# Reading mutations in a nanobody against a polymerase nucleotidyl transferase domain

The target is a polymerase nucleotidyl transferase domain-containing protein from Methanomicrobiales.

Target sequence: MIQLILDKGDEIKRICMKYKVKTLSLTGSGFSGTWDPLHSDIDLIIEFQSLSPEEHADCYFGMVEELESLLGYQVDLIEMSAISNPYLRESFLSSQESLYAIT

Starting nanobody, numbered sequentially rather than by an antibody scheme: EVQLVESGGGLVQPGGSLRLSCTTSTSYFSLFTMGWYRQAPGKQRELVASISRRDTTDYADSMKGRFTISRDNARNTVFLEMNNLTTEDTAVYYCNAIRRGKYQPPFNYWGQGTQVTVSS

Every structure and binding effect described here is a computed prediction, not a measurement.

## R53N

In the starting binder, our first reference, R53 of CDR2 forms a salt bridge with the target's E68. Is the binder weaker or stronger with R53N?

Weaker, by prediction, so the reference stands. The mutant cannot be placed reliably on the target. Asparagine is short and neutral, and probably cannot replace the charge pairing.

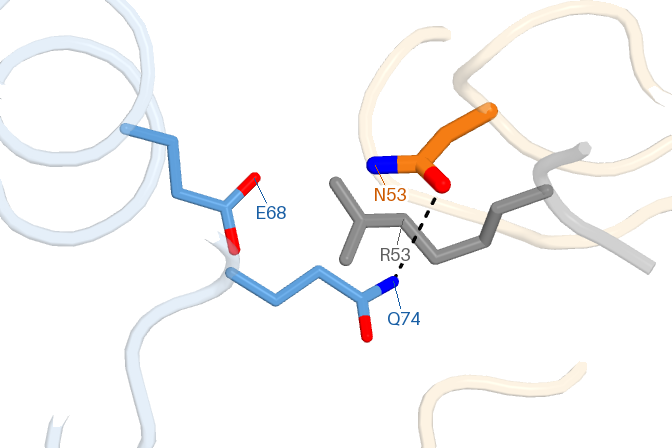
R53N near target E68 and Q74, with the old side chain gray, the new one orange and target residues blue. Here and below, any dashes link polar atoms that lie close in one sampled model; the text goes by what most predictions agree on, which may be fewer bonds.

## Y28G

The binder's Y28, in CDR1, rests against target F61 and G62 and hydrogen-bonds to the backbone of D58. Should Y28G go into an affinity-maturation round?

Yes, it is predicted to boost binding, and this mutant becomes the reference. The G28 backbone hydrogen-bonds to target E65. Binder S27 now bonds to the D58 backbone, V2 meets F61, and E1 makes a backbone hydrogen bond with target P53. Removing the ring may let the loop and N-terminus settle differently.

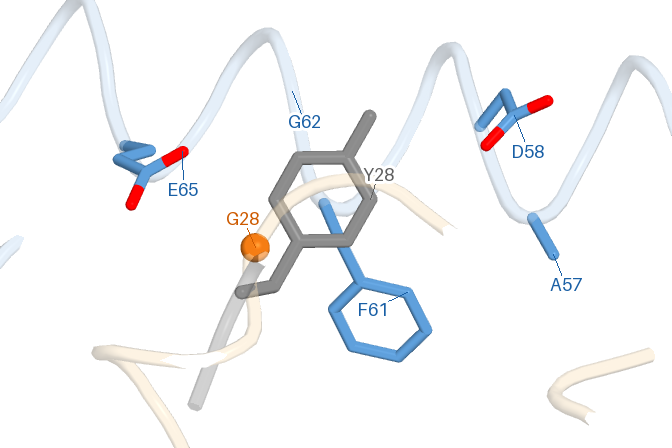
Y28G beside target D58, F61, G62 and E65.

## Q104R

In CDR3, Q104 hydrogen-bonds to target Y60 and to the backbone of L77. True or false: with Q104R, the binder no longer binds as well as the reference.

True, it is expected to bind less well, and glutamine stays. R104 keeps the Y60 bond and pairs with target D76, but the L77 bond goes. The binder also loses E1's bond to P53 and a contact between its Y109 and target F61. In this setting, the new salt bridge apparently does not repay those losses.

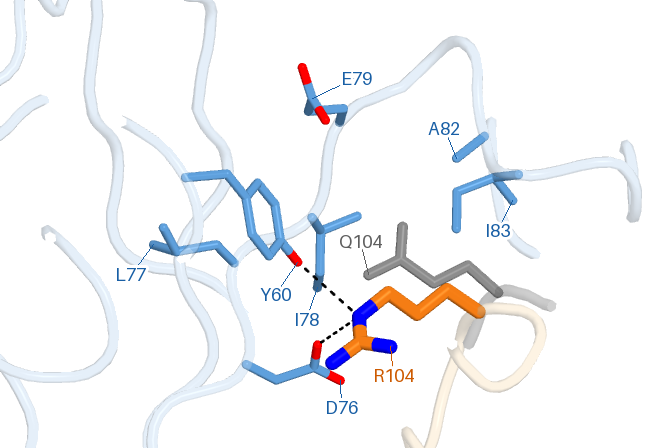
Q104R among target Y60, D76, L77 and E79.

## F32L

F32, in the binder's CDR1, lies against target F61. Were the binder to carry F32L, how would it fare?

Likely far worse than the reference, with no dependable bound structure. Leucine is still hydrophobic, so the flat shape and size of phenylalanine seem to matter beside the target's ring.

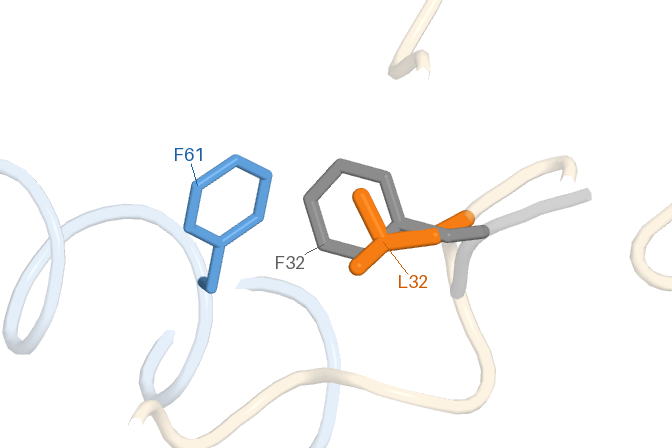
F32L next to target F61.

## F32M/Y109N

Binder F32 and the CDR3 residue Y109 both touch target F61. How would you rate F32M/Y109N: helps, hurts or neutral?

It hurts badly in the prediction, which finds no settled binding position. Two rings give way to a flexible chain and a small amide, plausibly leaving F61 poorly covered. The damage cannot be assigned to either mutation alone.

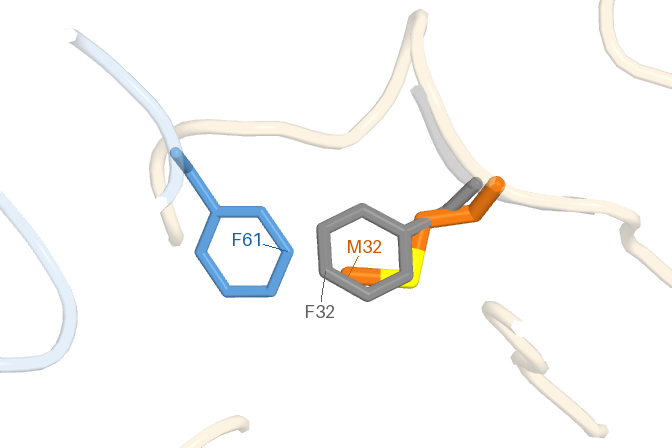
The F32M mutation of the pair, next to target F61.

## G28F/R99L

Binder G28 bonds through its backbone to target E65. In CDR3, R99 forms a salt bridge with target E68 and hydrogen-bonds to the V75 backbone. Does G28F/R99L leave binding unchanged?

No, predicted binding goes up, and the double mutant is the new reference. F28 lies across target F61, G62 and E65, while L99 also meets F61. Further along CDR3, Y103 reaches target I83, Q104 reaches I78 and F107 reaches H56. The contacts gained earlier by binder E1, V2 and S27 disappear. A fuller hydrophobic enclosure of F61 may outweigh the lost polar bonds, though the two mutations' shares are unknown.

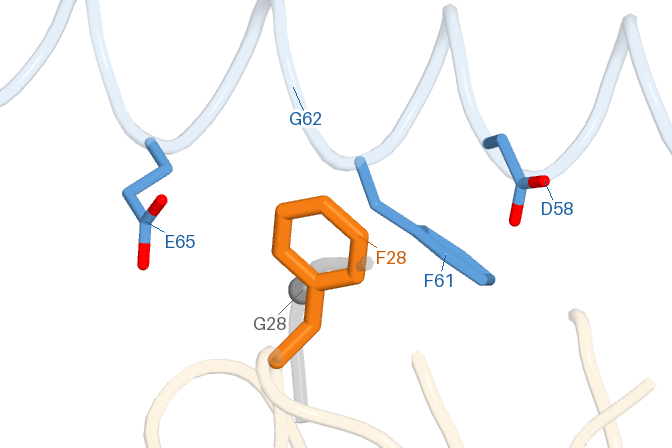
The G28F mutation of the pair, beside target F61, G62 and E65.

## F107K

The binder's F107, in CDR3, nestles against target H56, A57, Y60 and F61. Does F107K make the binder stronger or weaker?

Much weaker, as modelled, and no convincing complex emerges. Lysine trades a broad ring for a thin, charged chain, which probably suits this largely aromatic stretch of helix poorly.

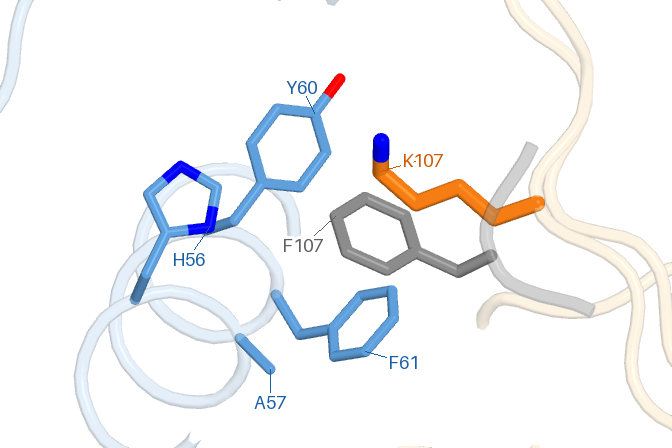
F107K among target H56, A57, Y60 and F61.

## R53K

Binder R53 still forms its salt bridge with target E68. Does R53K belong in an affinity-maturation round?

It is optional, since predicted binding is about the same, and the reference keeps arginine. K53 makes the same salt bridge. Together with the asparagine result, this suggests the position needs a long, positive side chain more than arginine in particular.

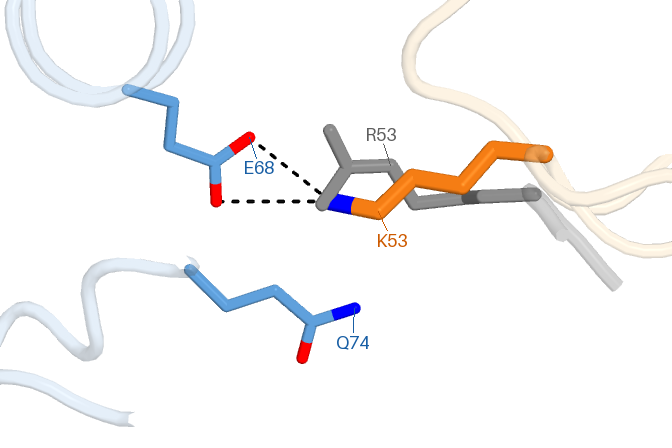
R53K near target E68 and Q74.

## Y109V

Binder Y109 leans on target F61. True or false: Y109V leaves the binder less able to bind than the reference.

True, and by a wide predicted margin. V109 makes no lasting contact with the target. Binder Q104 gains a hydrogen bond to the E79 backbone but leaves I78 and A82, and Y103 leaves I83. Valine seems too short to reach F61, and the effect appears to spread along CDR3.

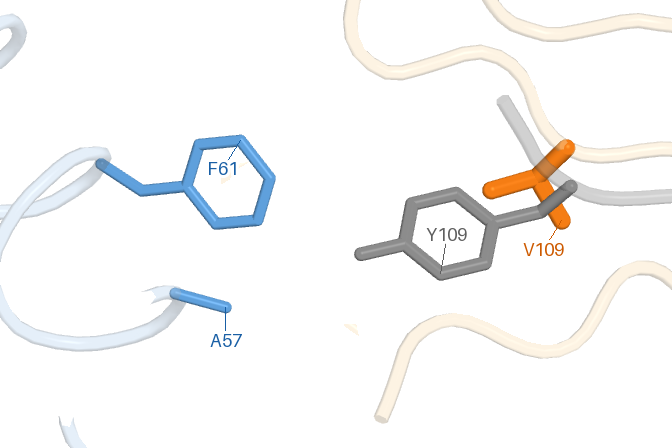
Y109V near target A57 and F61.

## Y109R

The reference retains Y109 against target F61. How would a binder with Y109R compare?

It would likely do far worse, and its position on the target is unresolved. Arginine has the length valine lacks, so reach alone seems insufficient. An uncharged aromatic face may be what F61 needs.

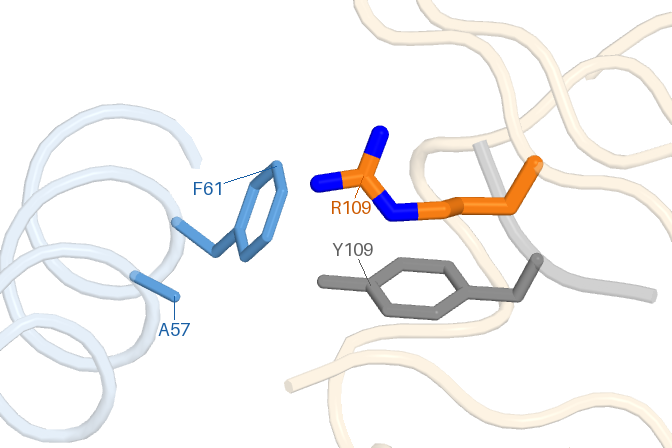
Y109R near target A57 and F61.

## R53T/K102S

Binder R53 pairs with target E68, while K102 in CDR3 pairs with target D43 and lies against D76. Does R53T/K102S help, hurt or make no difference?

It is predicted to hurt greatly, leaving no trustworthy bound arrangement. Both positive charges facing these acidic residues give way to short, neutral side chains, which probably breaks both salt bridges. The cost of K102S alone cannot be read from this pair.

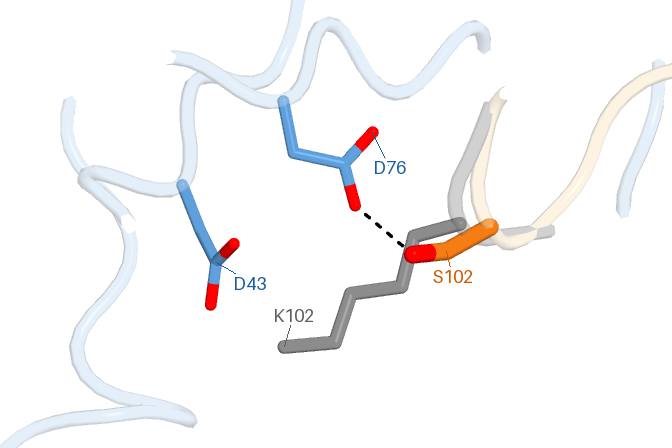
The K102S mutation of the pair, near target D43 and D76.

## F107V

Binder F107 remains against target H56, A57, Y60 and F61. Is binding the same with F107V?

No, computed binding drops sharply, and the mutant finds no clear seat on the target. Valine adds no charge, yet fares poorly as lysine did. The likely common cause is the loss of a ring broad enough to span this patch.

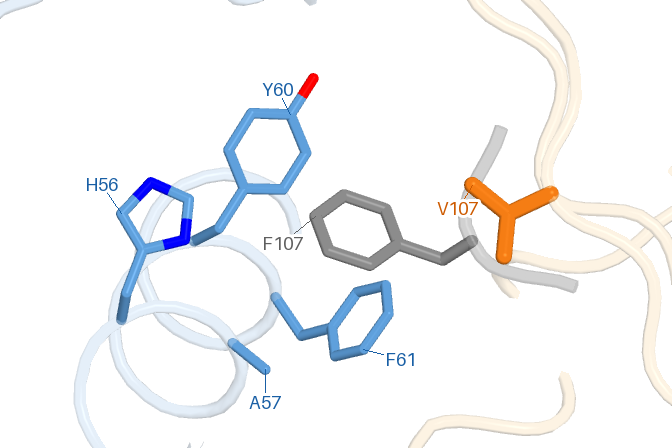
F107V among target H56, A57, Y60 and F61.

## Q104R alongside F28 and L99

In the present reference, binder Q104 hydrogen-bonds to the target's L77 backbone and touches I78 and A82. Weaker or stronger: the binder with Q104R in this background?

Stronger, the prediction says, and this mutant becomes the reference. R104 lies along target Y60 and forms a salt bridge with E79, while binder K102 gains one with D76. Earlier, R104 paired with D76 itself. G28F/R99L may have shifted CDR3 so that each positive side chain finds its own partner. A mutation's value can depend on what surrounds it.

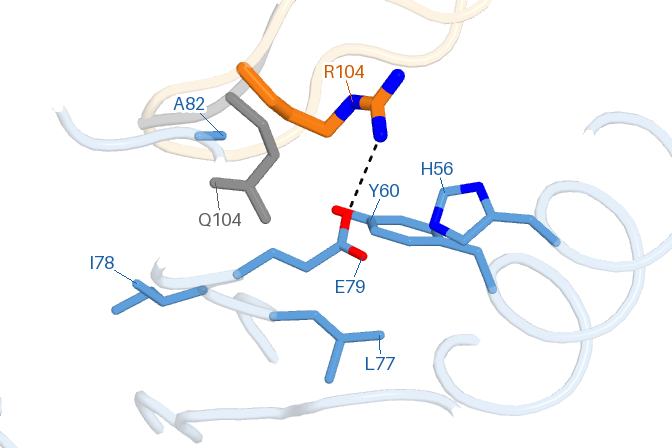
Q104R among target Y60, L77, I78, E79 and A82.

## F28Y/K102F

Binder F28 covers target F61, G62 and E65. K102 pairs with target D43 and D76 and also touches I78. Should F28Y/K102F be taken into affinity maturation?

No, it is expected to undermine binding severely. Y28 touches the same residues as F28. F102 abandons the salt bridges for target I78, I83, L88 and F92, adding a backbone hydrogen bond with E79. Binder L99 gains Y60, but R104 loses it and Y103 loses I78. Giving up charge pairs to crowd the patch Y103 already occupies is a plausible cause, although neither mutation is isolated.

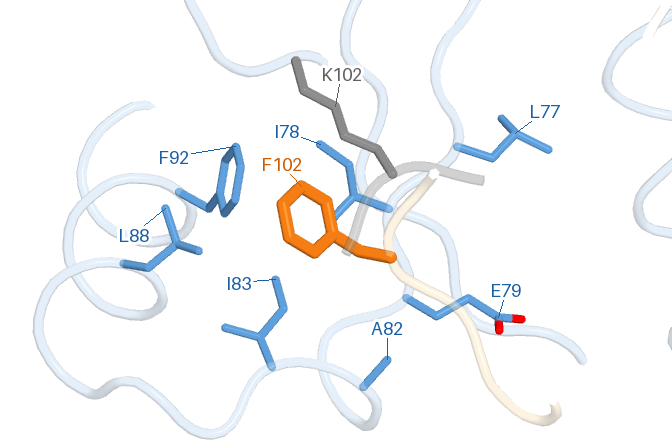
The K102F mutation of the pair, among target I78, E79, I83, L88 and F92.

## F28L

The reference still has F28 over target F61, G62 and E65. True or false: with F28L, the binder falls short of the reference.

True, it is predicted to bind far less well. L28 keeps F61 and E65 but misses G62, and binder F107 loses target H56. A flat ring may fit the shallow surface over G62 better than a branched chain does. Size alone is no explanation, since glycine improved on tyrosine in the starting binder, with different supporting contacts.

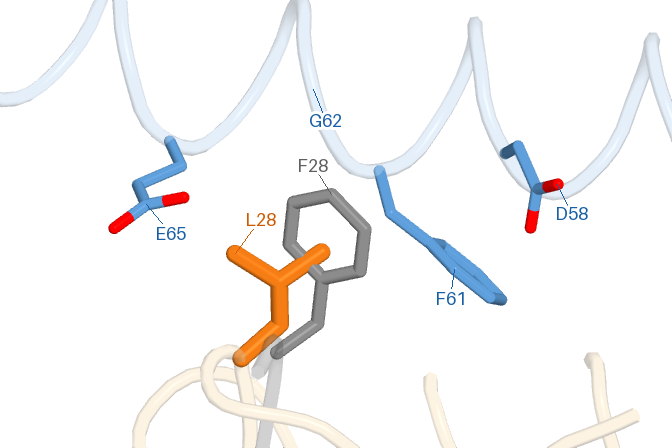
F28L beside target F61, G62 and E65.

## Y109Q

Binder Y109 continues to flank target F61. Were the binder to carry Y109Q, where would it stand?

Likely far below the reference, with no credible docking arrangement. Glutamine can hydrogen-bond, as tyrosine can, but lacks the ring. So do all the other replacements tried here, which points to aromatic contact as the important feature.

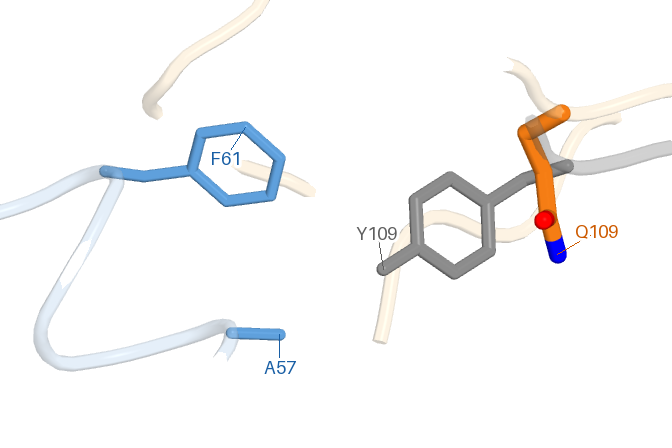
Y109Q near target A57 and F61.

## L99Q

Binder L99 sits against target F61. Would you call L99Q helpful, harmful or neutral?

Very harmful, according to the prediction. Q99 still touches F61, but the binder's K102 and R104 lose their salt bridges to D76 and E79, gaining hydrogen bonds to D76 and Y60 instead. F107 also leaves H56. Leucine's nonpolar shape may hold CDR3 where those charges can pair.

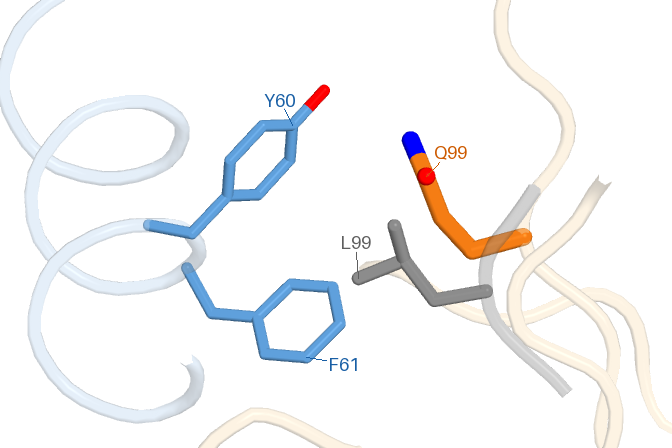
L99Q near target Y60 and F61.

## What this target wants from a binder

The best design carries Y28F/R99L/Q104R relative to the start. It is predicted to bind far better, and its interface is modelled with confidence.

Final sequence: EVQLVESGGGLVQPGGSLRLSCTTSTSFFSLFTMGWYRQAPGKQRELVASISRRDTTDYADSMKGRFTISRDNARNTVFLEMNNLTTEDTAVYYCNAILRGKYRPPFNYWGQGTQVTVSS

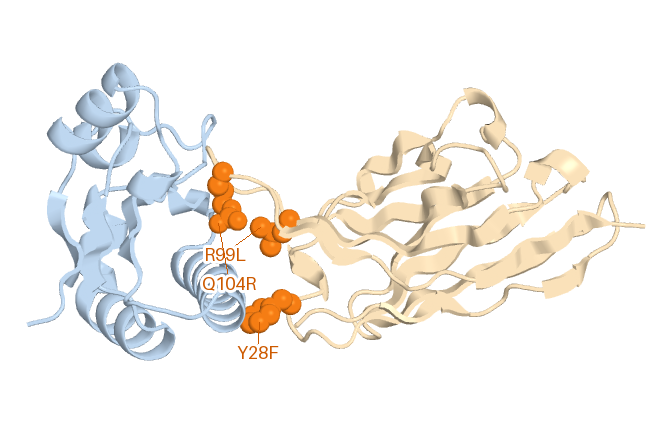
The whole final complex, with the target pale blue, the binder pale orange and side chains that differ from the start as orange spheres.

The predictions favor a hydrophobic enclosure around target F61, built from binder F28, L31, F32, L99, F107 and Y109. They prefer aromatic rings at 32, 107 and 109, and in the final setting phenylalanine over leucine at 28 and leucine over glutamine at 99. Binder Y103 covers a second hydrophobic patch, target I78, I83, L88 and F92, though it was never mutated.

Around this core, the predictions favor long, positive side chains facing the target's acids. These are arginine or lysine at binder position 53 for E68, lysine at 102 for D43 and D76, and arginine at 104 for E79. The case for K102 rests on double mutants, and R104 helps only once F28 and L99 are present.

They disfavor replacing the core rings with aliphatic, polar or charged side chains, and neutralizing the positive residues that face the acids. Extra hydrophobic contact is no sure gain when it costs salt bridges.